Student: The target is an HNH endonuclease from Aeromonas, or one domain of it: MGKIAKQRHQAAVRQSFHCFYCGLPMWEASPAALMHQYRLTPAEARMLQCTGEHLQPRSNGGSNQPANIVAACRHCNDTRHKTPKVLSPEQYQKKVRARVGKV

The starting nanobody, numbered sequentially, is: EVQLQASGGGLVQAGGSLRLSCAASGSIDWIMYFAWYRQSPGKERELVAKSLVGYSRVADSVKGRFTISNDAAKNTVDLQMNSLKPEDTAVYYCNALLPRGYGNTADEYDVWGQGTQVTVSS

Folding the sequences together gives this model.
Amino acid sequence: MGKIAKQRHQAAVRQSFHCFYCGLPMWEASPAALMHQYRLTPAEARMLQCTGEHLQPRSNGGSNQPANIVAACRHCNDTRHKTPKVLSPEQYQKKVRARVGKV
Amino acid sequence: EVQLQASGGGLVQAGGSLRLSCAASGSIDWIMYFAWYRQSPGKERELVAKSLVGYSRVADSVKGRFTISNDAAKNTVDLQMNSLKPEDTAVYYCNALLPRGYGNTADEYDVWGQGTQVTVSS
Repeated sequence: MGKIAKQRHQAAVRQSFHCFYCGLPMWEASPAALMHQYRLTPAEARMLQCTGEHLQPRSNGGSNQPANIVAACRHCNDTRHKTPKVLSPEQYQKKVRARVGKV
Repeated sequence: EVQLQASGGGLVQAGGSLRLSCAASGSIDWIMYFAWYRQSPGKERELVAKSLVGYSRVADSVKGRFTISNDAAKNTVDLQMNSLKPEDTAVYYCNALLPRGYGNTADEYDVWGQGTQVTVSS
């Protein structure tokens, strides 16, 4: 396991394999169990793939220290970085959780 | 203690429209997805539409006619049904799937609302 993958895995373990932002469960090696349990298609499961996320980006002085690395699902990782105004990790977490945890 | 309540069913002529709503109540921390299912007499319950974070889809048989959407102001998940056909006649059920171990009990993965009848006449 490479250094970045190890850091992602350690973060995921600390988070009980739930996305730092949206709180939904994630998978690392195989989506099969998650797909079966939650009746997901492969496309839906891909959105819940575990990725590594720097809270403070490397380009902005962020480090690879454990405190700066969280595990986030592919959807949240991609979406946070595509918004015109990049919210802080905490601001984005609150925004996403208000949508996912409610109708 | 999540509860779902579906509404908006009724009788409509072919070609007409209906909007179903599913209101969620109770202590909800996380929901994996919301879905609408339907069941016609003598048939298995089938998925009509699903709304997952950042993703929604509808069954092929209703593609282009049905749309699932969230209404955050009303705390509902709605199914807009257009160009209705007699074969859309069914009891429609809303469903929420709760992820294990994130504020949910281990024994509760599916929550179902009571059905709402949709009848499409020729």

Where do they meet?

Tutor: Binder W30, M32 and V53 cover a largely nonpolar target patch including C22, L24, P25 and L48. Binder K50 and R57 pair with target E44, and binder D110 with target R39. All structures and outcomes here are computed, inferred from a model rather than measured. Each candidate is compared with the reference, the best design so far.

Student: Do I28N and W30R, in CDR1, favour binding?

Tutor: They are predicted to, and this becomes the reference. Arginine trades tryptophan's packing on target C22 and G23 for a hydrogen bond to the C22 backbone, despite the like charge of nearby target R97. Binder N28, previously without steady contact, grazes target K102. Neither substitution is isolated.

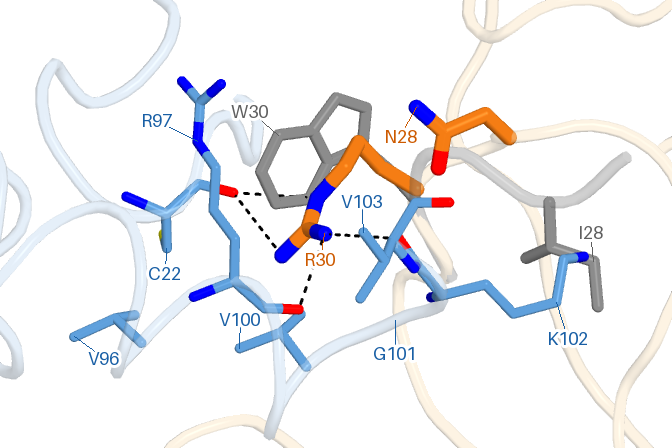
W30R and I28N near target C22, R97 and K102, with old side chains gray, new ones orange and target residues blue. Each close-up shows one of several predicted models, with close polar atoms joined by dashes; the description keeps to bonds found in a majority of the models.

Student: Are D29F in CDR1 and A106Y in CDR3 neutral?

Tutor: No, they are predicted to be very detrimental, leaving no reliable placement. Neither original residue holds a steady contact, so lost contacts cannot explain it.

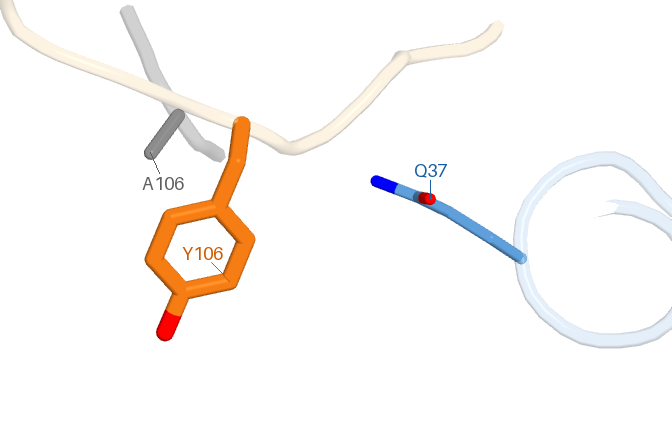
A106Y near target Q37, overlaid on the earlier pose.

Student: What happens to affinity with L52Y and Y55D in CDR2?

Tutor: Predicted affinity falls steeply, and the arrangement becomes uncertain. Binder L52 brushes target L40 and E44, while Y55 rests on target A43 and E44. Aspartate might repel that glutamate, or tyrosine might crowd it.

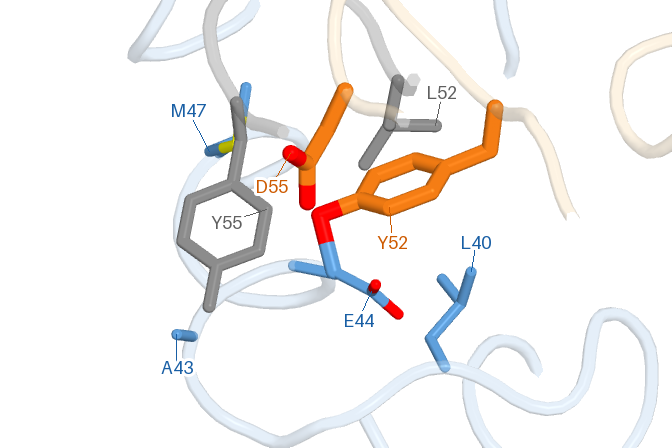
L52Y and Y55D near target L40, A43 and E44.

Student: Does S27Q with R30W, in CDR1, match the reference?

Tutor: It falls far short in the prediction, with no dependable pose. Binder S27 has no steady partner, while R30 bonds to target C22. Yet the starting design accommodates tryptophan, so context may matter.

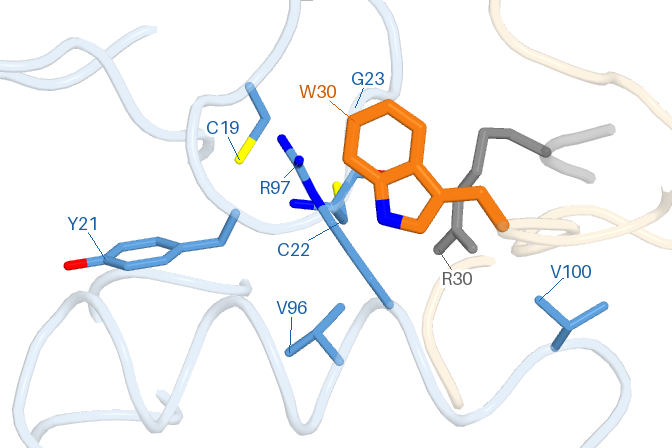
R30W near target C22 and R97.

Student: Which way do K50N and G54P, in CDR2, shift affinity?

Tutor: Sharply downward, the model suggests, without settling on a pose. Neutral asparagine cannot reproduce lysine's salt bridge to target E44 and may not reach the target R39 backbone. Proline could also distort the loop where glycine skims target M47 and H75.

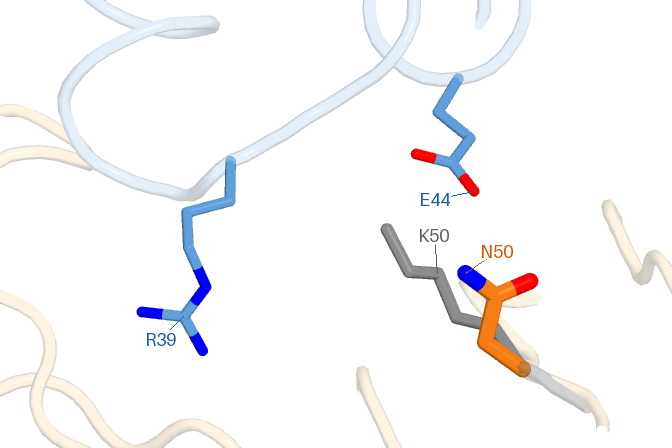
K50N near target R39 and E44, overlaid on the earlier pose.

Student: Rate S27G in CDR1 with D110G in CDR3.

Tutor: It hurts predicted binding. Binder G27 only grazes target V103, and G110 loses the salt bridge to target R39. Binder R57's bridge to target E44 also disappears, so the loss extends beyond the substituted positions.

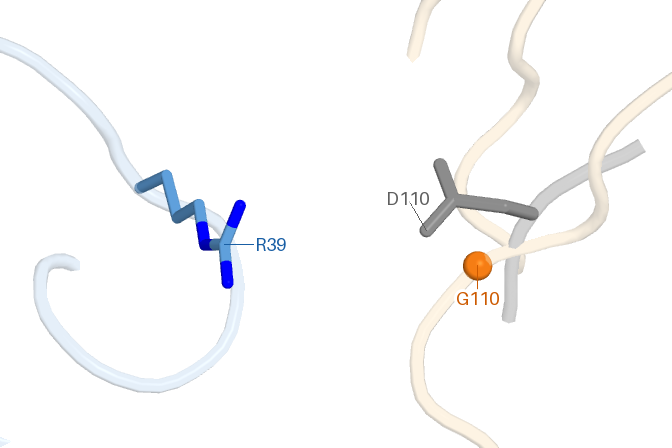
D110G near target R39.

Student: Do G54S and D110E favour binding?

Tutor: They are predicted to disfavour it. Serine turns a slight touch on target H75 into a hydrogen bond, and glutamate keeps the bridge to target R39. These contacts leave the decline unexplained.

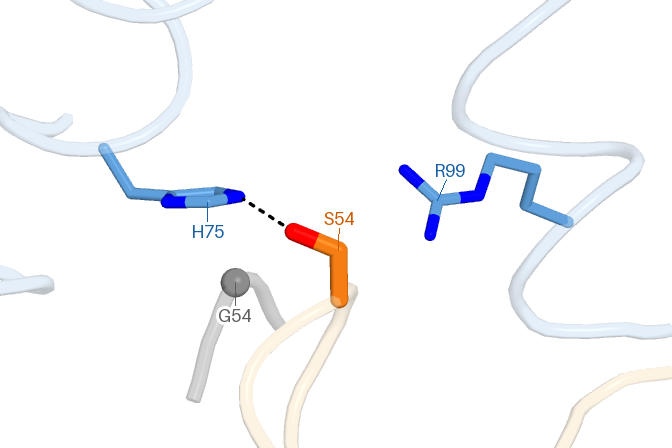
G54S near target H75 and R99.

Student: Are V53F and Y55H, in CDR2, neutral?

Tutor: No, the predicted benefit is large, making this the reference. Valine touches target L24 and H75; phenylalanine also reaches C22, M47 and L48, plausibly filling that hydrophobic patch better. Histidine lies on target M47 instead of A43 and E44, and binder Y33 gains a hydrogen bond to the target Y38 backbone. The substitutions share the credit.

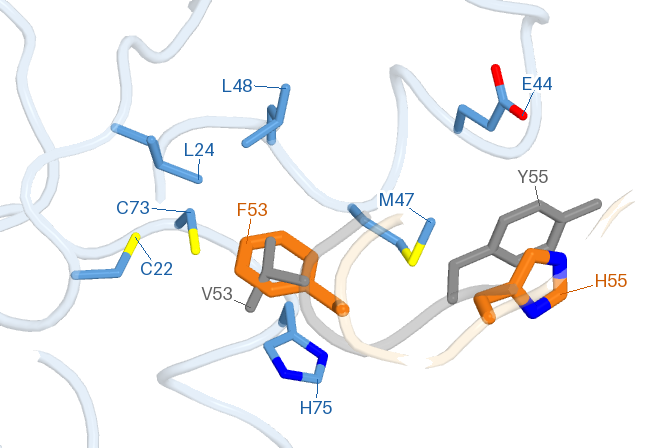
V53F and Y55H near target C22, L24, M47, L48 and H75.

Student: What happens with L52I and R57A in CDR2?

Tutor: Predicted affinity holds about steady, so the reference stays. Isoleucine keeps target E44 and exchanges M47 for L24 and L48, while alanine gives up the E44 salt bridge. The binder shifts, and new CDR1 contacts with target R97 and R99 may compensate.

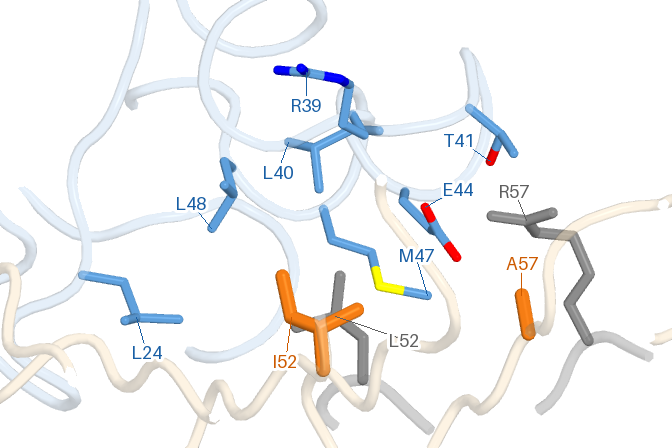
L52I and R57A near target L24, E44 and L48.

Student: How does N28M with R30F compare with the reference?

Tutor: It roughly retains the predicted binding and is not carried forward. Methionine, like asparagine, only skims target V100. Binder R30 now merely brushes the target, whereas phenylalanine lies against target C22 and G23 without evident benefit.

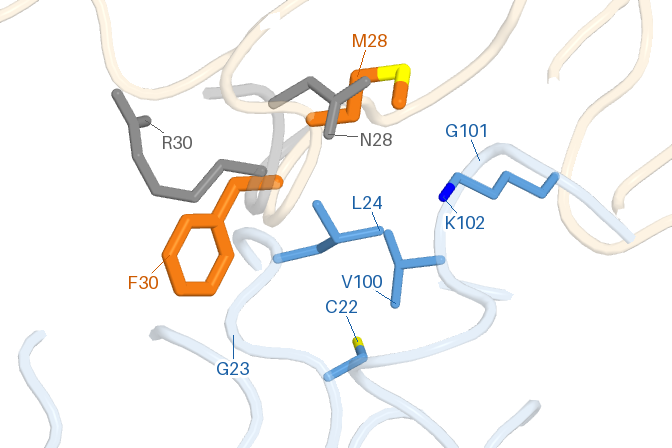
N28M and R30F near target C22, G23 and V100.

Student: Which way do Y33K in CDR1 and R100H in CDR3 move affinity?

Tutor: Far downward, by prediction. Lysine bridges to target E44 but loses tyrosine's Y38 backbone bond and L40 packing. Binder position 100 loses its backbone bond to target H18, and the pose shifts. The added charge pair apparently cannot offset this.

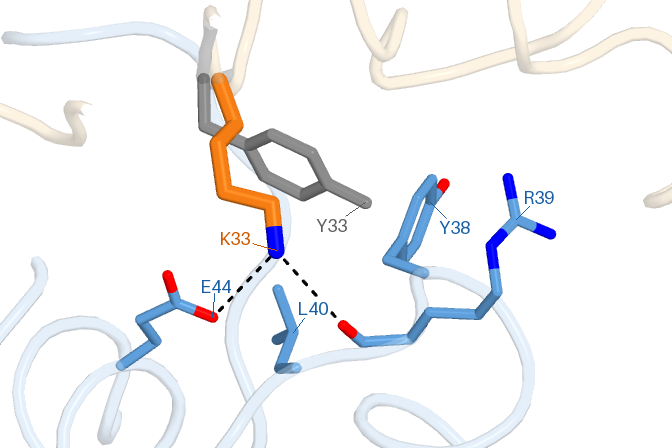
Y33K near target Y38, R39, L40 and E44.

Student: Rate N28L with L52N.

Tutor: It hurts badly in the model. Binder position 28 remains peripheral. Asparagine 52 hydrogen-bonds to target E44 but loses leucine's packing on M47. As the binder moves, its F53 leaves target C22 and its H55 leaves M47, suggesting a disturbed hydrophobic patch.

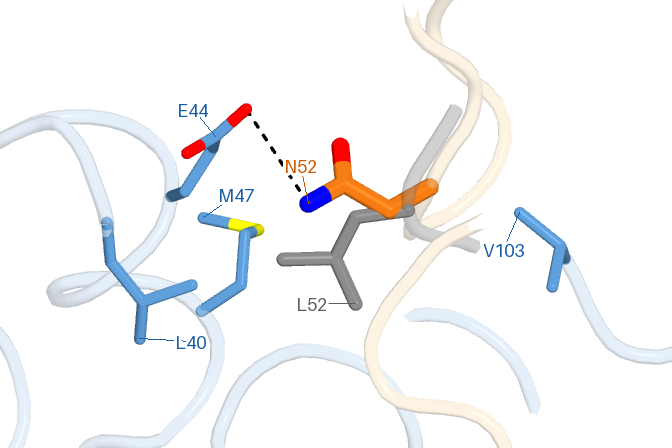
L52N near target E44 and M47.

Student: Do I31F in CDR1 and F53N favour binding?

Tutor: They disfavour it, the model predicts. Binder position 31 loses a faint touch on target L24, and the pose shifts. Small, polar asparagine keeps only target H75 from phenylalanine's broad footprint, a plausible cause.

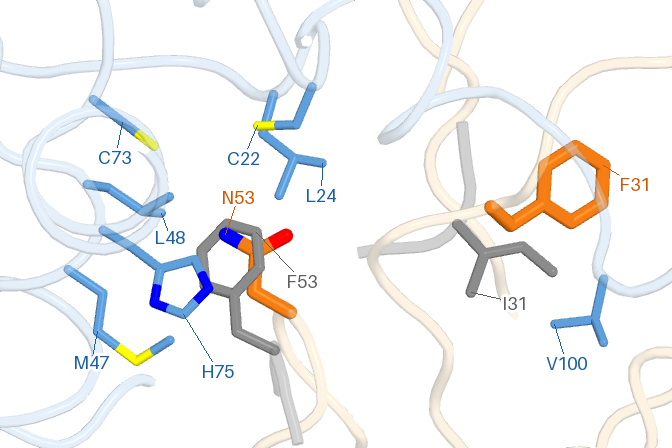
I31F and F53N near target L24, M47 and H75.

Student: Are Y33L and the CDR3 substitution P99W neutral?

Tutor: No, they are computed to be severely detrimental, with no trustworthy pose. Leucine lacks tyrosine's hydroxyl for hydrogen bonding around target Y38 and R39. Tryptophan may be too bulky where proline nestles against target L24, P25 and Y38.

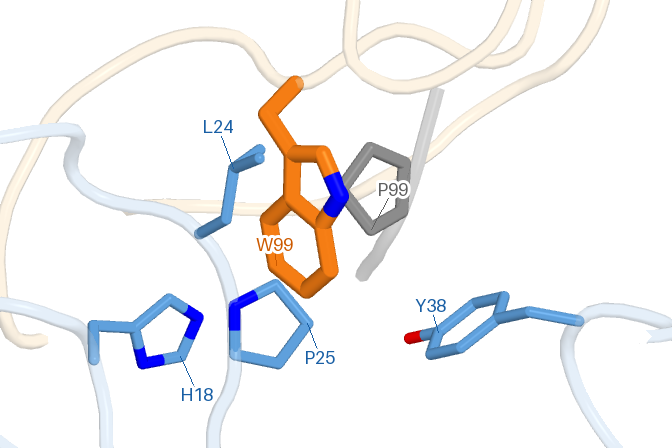
P99W near target L24, P25 and Y38, overlaid on the earlier pose.

Student: What happens with F53L and, in CDR3, L97Y?

Tutor: Predicted affinity drops greatly. Leucine 53 keeps most of phenylalanine's partners, losing target L48 and adding a backbone bond with H75. Tyrosine 97 keeps target Y38 and adds Q37 and R39. The pose shifts, but the contacts hardly explain so large a fall.

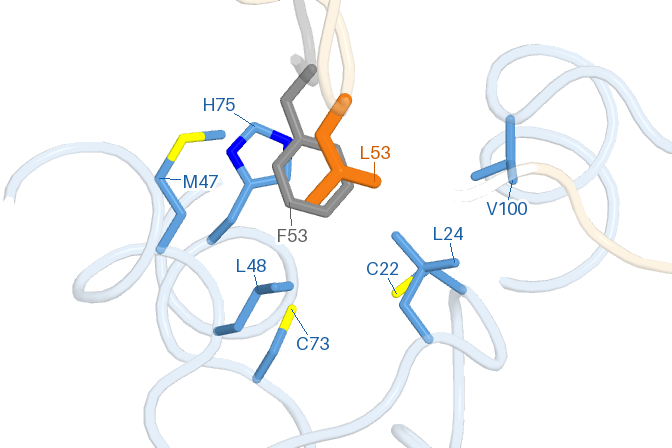
F53L near target C22, L24, M47, L48 and H75.

Student: How does G101D with D110N, in CDR3, compare?

Tutor: It exceeds the reference in predicted binding and replaces it. Where glycine grazes target H18, aspartate pairs with target R97. Asparagine gives up the target R39 bridge and just brushes Y38. The binder repositions: M32 loses packing, while S27 and R30 gain backbone bonds to target R99 and R97. The new charge pair may help, but is not isolated.

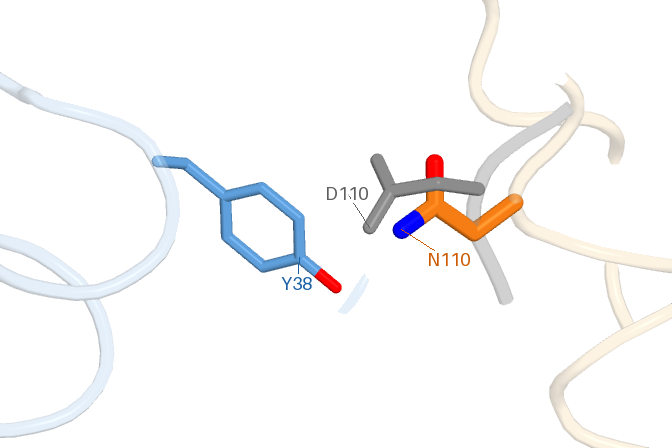
D110N near target Y38, with the old binder overlaid on the new pose.

Student: Which way do Y33I and N110I shift affinity?

Tutor: Likely downward. Isoleucine 33 keeps target L24 but loses the Y38 backbone bond, while isoleucine 110 leans more firmly on Y38. Binder K50 loses its bonds to target R39 and E44, so extra nonpolar contact seems a poor replacement for this polar network.

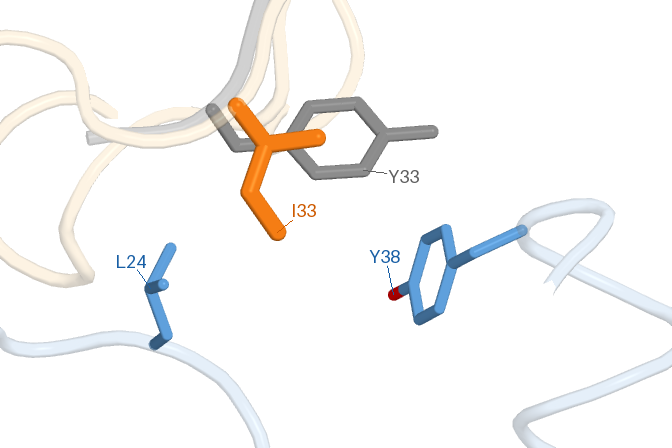
Y33I near target L24 and Y38.

Student: Which design is best overall?

Tutor: The one carrying I28N, W30R, V53F, Y55H, G101D and D110N, predicted to bind far better than the start, with a confidently modelled interface: EVQLQASGGGLVQAGGSLRLSCAASGSNDRIMYFAWYRQSPGKERELVAKSLFGHSRVADSVKGRFTISNDAAKNTVDLQMNSLKPEDTAVYYCNALLPRDYGNTADEYNVWGQGTQVTVSS

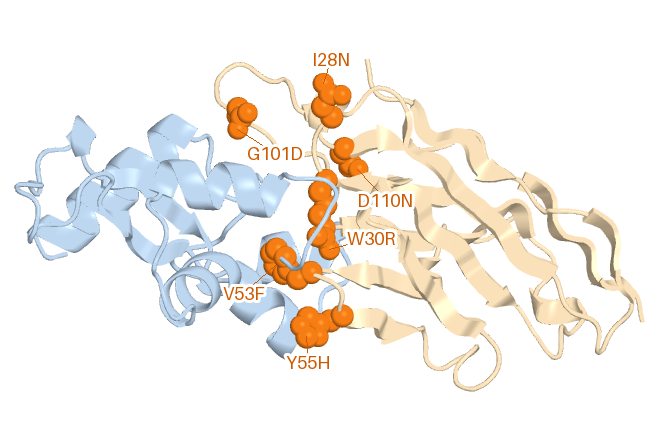
The final complex, target pale blue and binder pale orange, with substituted side chains as orange spheres.

Student: What does this target want from a binder?

Tutor: Substitutions come in pairs, so individual preferences are inferences. The predictions favour a large aromatic at binder position 53 against target C22, L24, M47, L48 and H75, flanked by nonpolar L52 and by H55. They favour binder Y33 and K50 bonding to the target Y38–R39 backbone, with K50 also pairing with E44. Around target R97, they favour an acidic binder residue at 101 and close CDR1 backbone contact. The salt bridges from binder positions 57 and 110 appear dispensable in some settings.

They argue against replacing binder Y33 or K50, small polar residues at 52 or 53, and added bulk at 97 or 99. An extra hydrogen bond or salt bridge does not by itself promise better predicted binding.